The target was actin-related protein 2/3 complex subunit 5 from Dimargaritaceae, part of the assembly that nucleates branched actin filaments. The site addressed by the binder, a nanobody, was a largely helical surface with adjoining loops. All structures and outcomes described here came from computation, and no affinity was measured.

Target sequence: MAHRQIDVDILNNDRYIDEFEALSTQTPEEVEAQVQNKASTVRSALTRGNVQEALHLALENPPFGNRFASAQHLNGQLVMDVLSSTKTSDILSTVQALSQDEVDVLTKYIYHGLAHPATYNCGILLAWHEKVTEVGGLGTLVRMLTDNKALNA

Starting nanobody: QVQLVESGGGLVQAGGSLRLSCAASGRTDSIIVTGWFRQAPGKEREFVAAILGFDGSTYYADSVKGRFTISRDNAKNTVYLQMNSLKPEDTAVYYCAALSAETVSGFDPLPFAYWGQGTQVTVSS

Co-folded model of the target and the binder:
Amino acid sequence: MAHRQIDVDILNNDRYIDEFEALSTQTPEEVEAQVQNKASTVRSALTRGNVQEALHLALENPPFGNRFASAQHLNGQLVMDVLSSTKTSDILSTVQALSQDEVDVLTKYIYHGLAHPATYNCGILLAWHEKVTEVGGLGTLVRMLTDNKALNA
Amino acid sequence: QVQLVESGGGLVQAGGSLRLSCAASGRTDSIIVTGWFRQAPGKEREFVAAILGFDGSTYYADSVKGRFTISRDNAKNTVYLQMNSLKPEDTAVYYCAALSAETVSGFDPLPFAYWGQGTQVTVSS
Repeated sequence: MAHRQIDVDILNNDRYIDEFEALSTQTPEEVEAQVQNKASTVRSALTRGNVQEALHLALENPPFGNRFASAQHLNGQLVMDVLSSTKTSDILSTVQALSQDEVDVLTKYIYHGLAHPATYNCGILLAWHEKVTEVGGLGTLVRMLTDNKALNA
Repeated sequence: QVQLVESGGGLVQAGGSLRLSCAASGRTDSIIVTGWFRQAPGKEREFVAAILGFDGSTYYADSVKGRFTISRDNAKNTVYLQMNSLKPEDTAVYYCAALSAETVSGFDPLPFAYWGQGTQVTVSS
């Protein structure tokens, strides 16, 4: 019996097929290796003093998903390293250089850190949260609450 | 795990007031944002109000500013939406949502949203 018919159009939908293939083809080890490669480029940018480049790199292709715990932890550490390395006076201009998607990803990392104060420096995170809220406004908060793709059961 | 239960909905005349409650249970210490959304028949779900857990900051949709107030009682793990000067346009199912740092596996560092089942608010003209 055909499922609740997956129309031929749905099977040929590039978005549906790409999402399925991405979810099915990457192993946790492959994703971790990708983040390890990213880590070297982020740290190189930080060594050169280019925190804007470092942040763009750290926020690129975030390793979301329950399967990728090691990669998620490493990428979170990279983000926090960049945040800690940025002068307070440069935070606003650094956030202003980000795309909306990057602001959304950054906000997820900030909220994660604020919920784990035994692990993360909340003074730094609150300073970044202030500027992220100034730039991203209400839309960022709404998107945080309504992003149900991984969560709805 | 976090569970959210809304209450306080009902039928009210235009100009009246209602207070909605969102009672949270489970790992409530991990909740960092609680918010209210609403959905009228045939419309997309829209944001109403939110309150941040770490500093109590509040945010409102333009359509409800000055009429609705979100507040929190940490002792009861409950967030309230006081709705005053109600209009027929406020008729909707109201949903509570909470953004939590806790993940299903305990290894995901990113926030996770929980939703209640909703409570009906009907404002008659």

Residues are numbered sequentially along each chain, without an antibody scheme. In the starting model, nanobody Val33, Phe37, Phe47 and Tyr59 covered a hydrophobic patch formed by target Leu138, Leu141, Val142 and Leu145. Phe54 of CDR2 lay among target Tyr111, Leu114, Leu126 and His129, while CDR3 reached target Phe64, Ala69, Gln72, Lys108 and His112.

Round 1 tested Y59R+P111A, which left predicted binding about the same and was not kept. In CDR2, Arg59 retained the tyrosine's contacts with target Leu138 and Leu141 but lost Thr133. In CDR3, Ala111 gave up the proline's packing against target Lys108 and only grazed Asn148. The pose shifted, and new CDR3 contacts may have offset those lost.

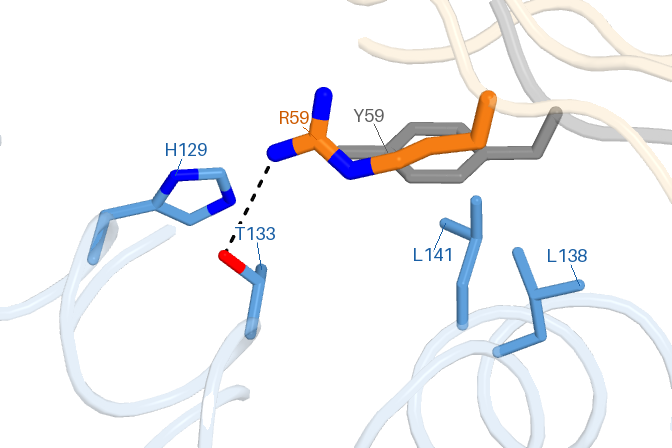
Y59R beside target Thr133, Leu138 and Leu141, with the old side chain gray, the new one orange and target residues blue. These views use one predicted model apiece and draw its polar contacts as dashes; some don't hold up in repeat predictions, and the text doesn't count them.

In round 2, A113W caused a large predicted loss. Ala113 of CDR3 had lightly touched target Met144 and Leu145, and the variant could not be placed reliably. The bulky indole probably lacked room against this helix.

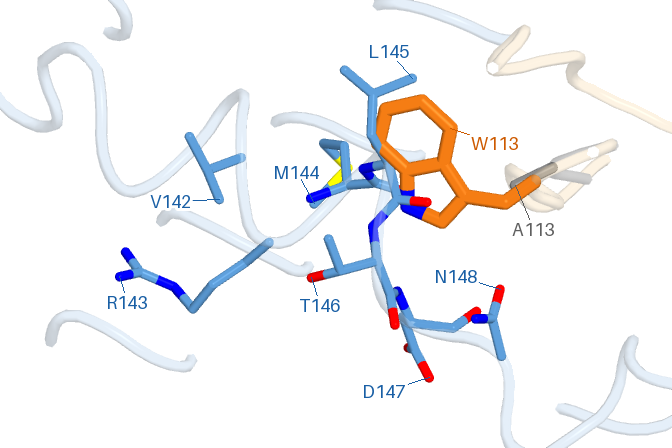
A113W overlaid on the earlier pose, near target Met144, Leu145 and Asn148.

Round 3 introduced P109L, a predicted gain that became the best design so far. Pro109 of CDR3 had rested against target Gln72 and His112, whereas leucine met Ala69 and hydrogen-bonded through its backbone to His112. In the shifted pose, the backbone of binder Ala113 also bonded to target Asn148. Removing the proline ring may have let the loop settle differently.

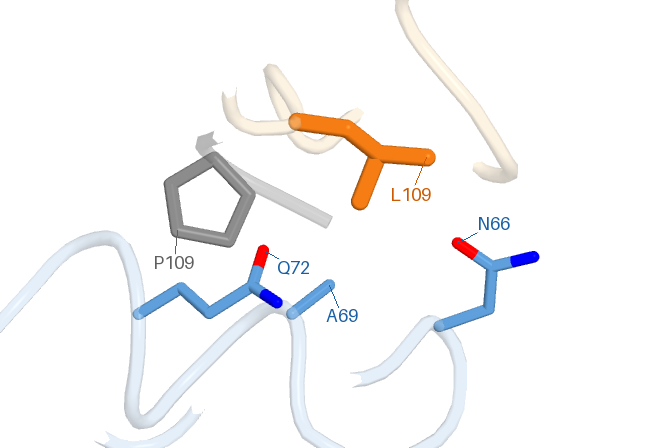
P109L near target Asn66, Ala69 and Gln72, with the old binder overlaid on the new pose.

F107L, in round 4, made little predicted difference and was set aside. Leucine preserved this CDR3 position's contacts with target Ala69 and Ser70 and added His73, suggesting that an aromatic ring was not essential there.

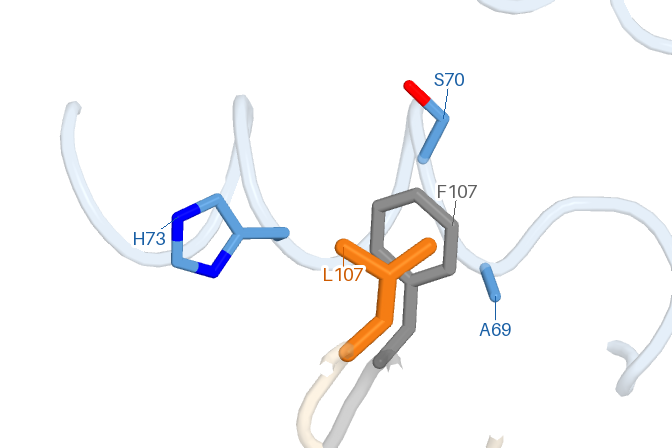
F107L beside target Ala69, Ser70 and His73.

Round 5 combined F54R+Y59R, and the predicted effect was strongly negative. Binder Phe54 had contacted target Tyr111, Leu114, Leu126 and His129, and binder Tyr59 had covered target Thr133, Leu138 and Leu141. No dependable pose emerged, plausibly because two charges now faced largely nonpolar surfaces. The tolerance of Y59R in round 1 cast suspicion on F54R, although neither was tested alone.

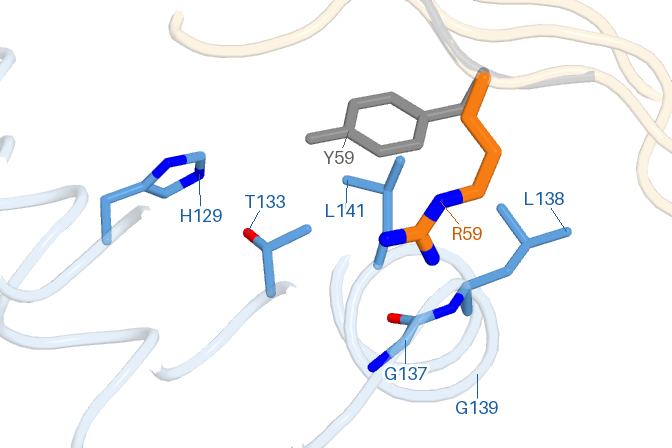
Y59R overlaid on the earlier pose, near target Thr133, Leu138 and Leu141.

With A97Y+A113V in round 6, the nanobody was predicted to bind much more weakly. Both CDR3 alanines had bordered target Leu145, Ala97 only loosely, and the variant's binding mode was uncertain. Crowding was a possible cause, but the round did not separate the two enlargements.

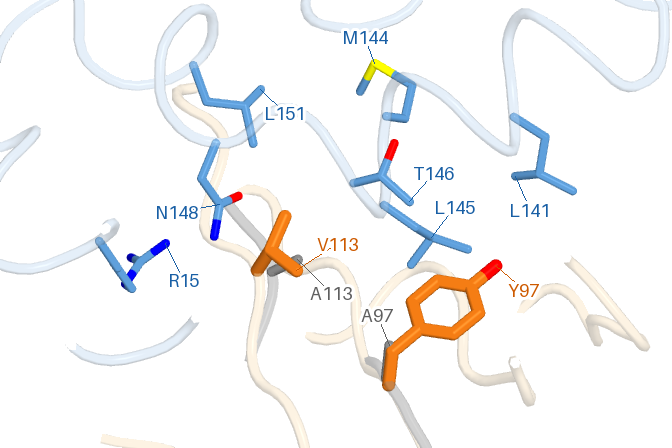
A97Y+A113V overlaid on the earlier pose, near target Met144, Leu145 and Asn148.

Round 7, L52E+D108L, was predicted to be roughly neutral and was not carried forward. Leu52 of CDR2 had only brushed target Tyr111, His129 and Leu141, while glutamate hydrogen-bonded to the first two. In CDR3, Leu108 lay against target His112 and His116, as aspartate had. The cost of desolvating the glutamate may have cancelled its new bonds, or the mutations may have offset each other.

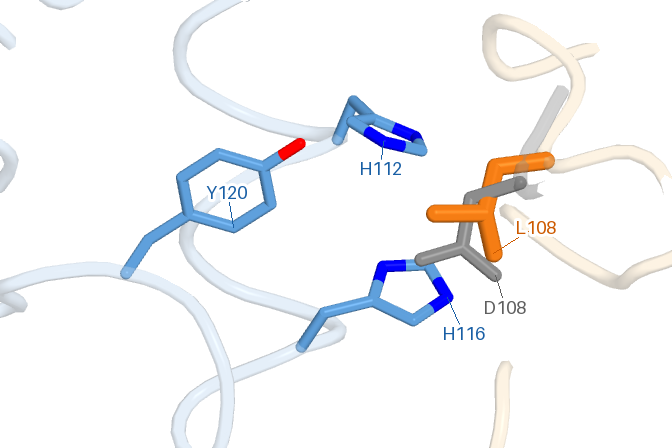
D108L beside target His112, His116 and Tyr120.

In round 8, P111V gave a predicted loss. Binder Pro111 had contacted target Tyr111 and His112, and valine kept only the latter. As the pose moved, binder Phe107 left target Ala69 and Ser70, suggesting that the proline helped to position the wider loop.

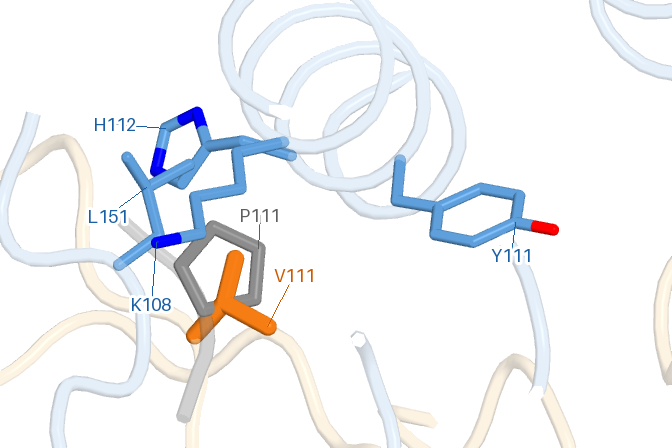
P111V near target Lys108, Tyr111 and His112.

L52N followed in round 9, with a large predicted loss. No credible placement was found, which the marginal contacts of binder Leu52 with target Tyr111, His129 and Leu141 did not explain. Polarity alone was also an inadequate explanation, since glutamate had been tolerated alongside D108L.

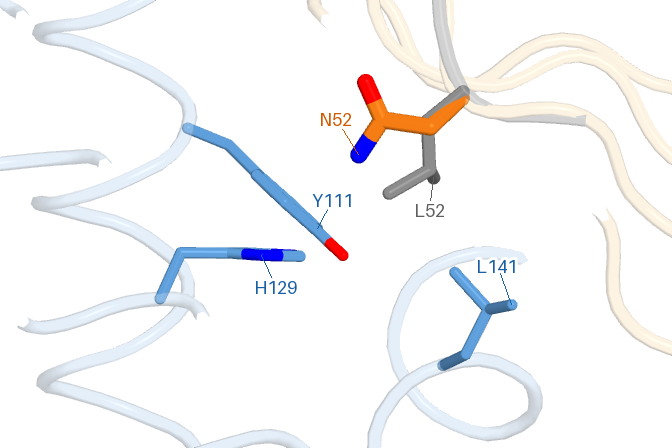
L52N overlaid on the earlier pose, near target Tyr111, His129 and Leu141.

The predicted effect of L110A in round 10 was negative. Leu110 of CDR3 had nestled against target Phe64, Tyr109 and His112, whereas alanine met only Asn152 in an altered pose. A methyl group was probably too small to cover those aromatic rings.

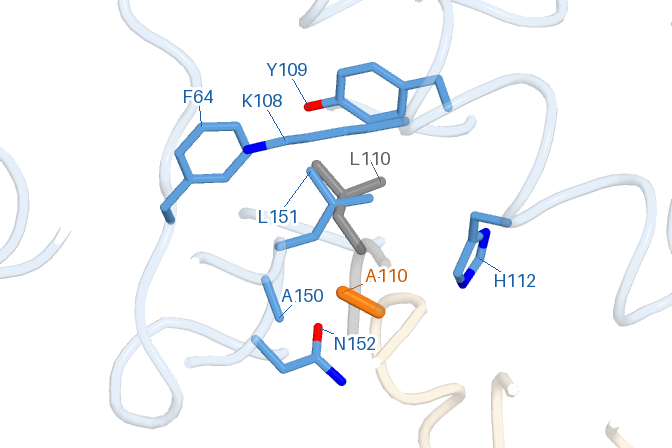
L110A with target Phe64, Tyr109, His112 and Asn152.

Round 11 tested P111M, and the variant was predicted to bind more weakly. Methionine exchanged the proline's contacts with target Tyr111 and His112 for Lys108 and Leu151, and binder Ala113 lost its hydrogen bond to target Asn148. As with valine, hydrophobicity apparently could not replace the proline's shape and backbone constraint.

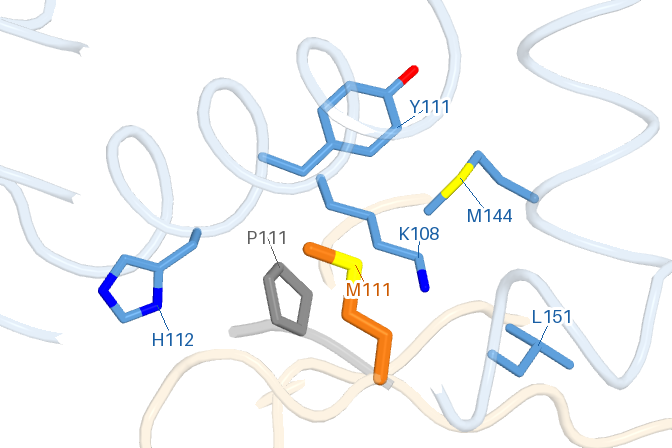
P111M among target Lys108, Tyr111, His112 and Leu151.

F54I+P111G produced a predicted loss in round 12. Binder Ile54 retained target Leu114 but lost the phenylalanine's contacts with Tyr111, Leu126 and His129. Binder Gly111, unlike proline, made no persistent contact. Reduced packing in CDR2 and a looser CDR3 could each have contributed.

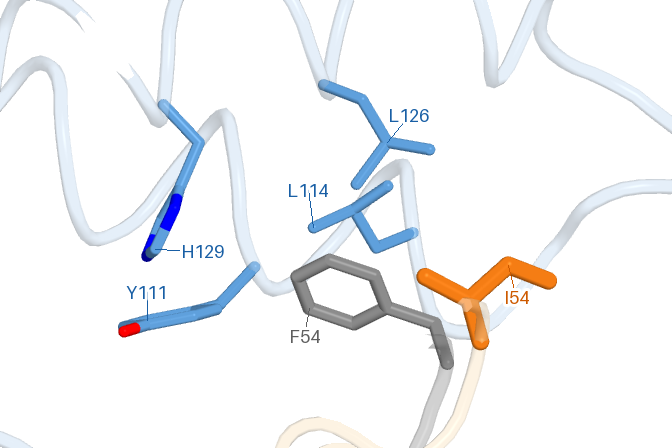
F54I among target Tyr111, Leu114, Leu126 and His129.

In round 13, L110V weakened predicted binding. Valine still reached target Phe64, gained Lys108 and formed a backbone hydrogen bond to Gln72, but it lost Tyr109 and His112. Together with L110A, this suggested that the position benefited from leucine's length.

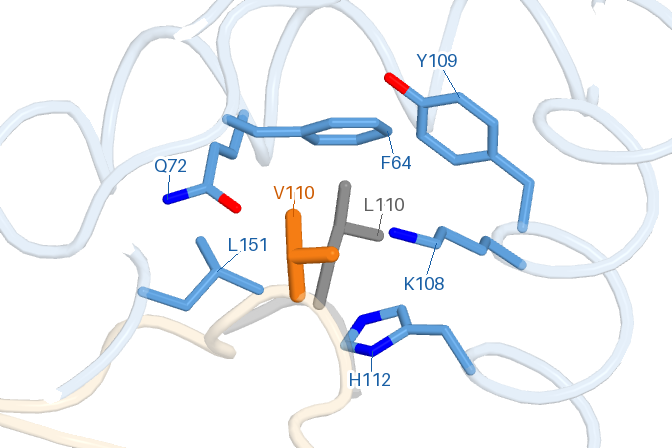
L110V near target Phe64, Gln72, Lys108 and Tyr109.

Round 14 added F107Y+F112L to the P109L design, and the predicted gain made this the best design so far. In CDR3, Tyr107 kept target Ala69 and Ser70 and added His73, while Leu112 traded a glancing contact with target Asn148 for equally light ones with Tyr16 and Lys149. The pose shifted, bringing binder Leu109 against target Asn66 and bonding the backbone of binder Leu110 to target Gln72. Neither mutation could be credited alone, and F107L had reached target His73 without benefit.

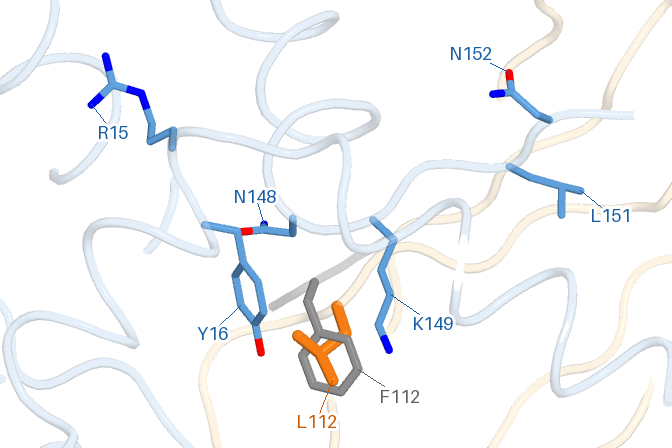
F112L near target Tyr16, Asn148 and Lys149.

In round 15, the L109P+A113V variant was predicted to bind more tightly and was kept. Binder Leu109 had contacted target Asn66, Ala69 and Gln72 and bonded to His112; the restored proline sat against Phe64, Lys108, Tyr109 and His112. Binder Val113 kept the alanine's contact with target Leu145, added Asn148 and formed backbone-to-backbone hydrogen bonds with Lys149 and Leu151. The repositioned loop also bonded through Ser105 and Gly106 to target Gln72 and His112, respectively. The mutations were not separated, but the return of proline suggested that its value depended on its neighbors. The acceptance of valine also made A97Y the likelier problem in round 6.

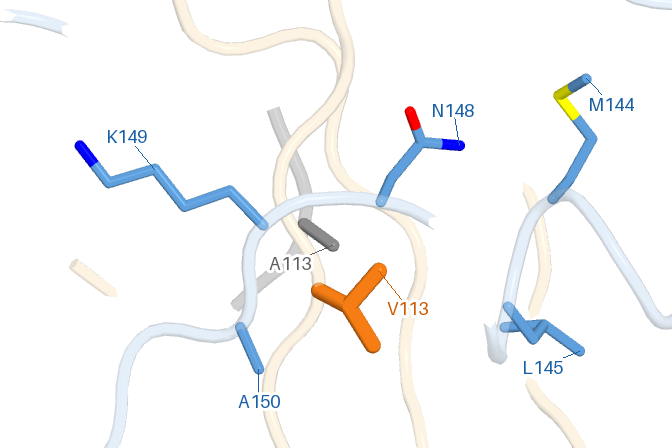
A113V beside target Leu145, Asn148 and Lys149.

The round 15 design was the best overall, with a confidently modelled interface and a large predicted gain over the start. Because position 109 had reverted, its net mutations were F107Y+F112L+A113V.

Final nanobody: QVQLVESGGGLVQAGGSLRLSCAASGRTDSIIVTGWFRQAPGKEREFVAAILGFDGSTYYADSVKGRFTISRDNAKNTVYLQMNSLKPEDTAVYYCAALSAETVSGYDPLPLVYWGQGTQVTVSS

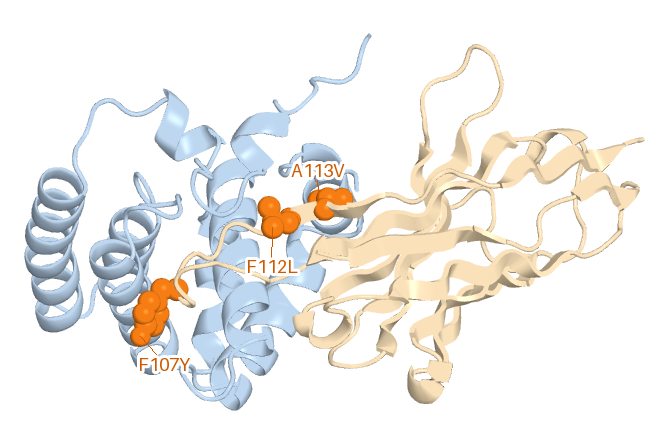
The final complex, with the target pale blue, the binder pale orange and the side chains that differ from the start as orange spheres.

Overall, the predictions favored hydrophobic coverage of the target's helices. Binder Val33, Phe37, Phe47 and Tyr59 covered the patch from target Leu138 to Leu145, and the aromatic Phe54 of the binder fitted among target Tyr111, Leu114, Leu126 and His129. In CDR3, they favored leucine at 110 against target Phe64 and proline at 111. The best combination added Tyr107 hydrogen-bonded to target His73, Pro109 against the target's aromatic rings, and the aliphatic Leu112 and Val113 along the target loop from Asn148 to Leu151, where the backbones paired. The predictions disfavored shortening binder Leu110, replacing Pro111 in the P109L background, tryptophan at 113, asparagine at 52, paired arginines at 54 and 59 and, less certainly, tyrosine at 97.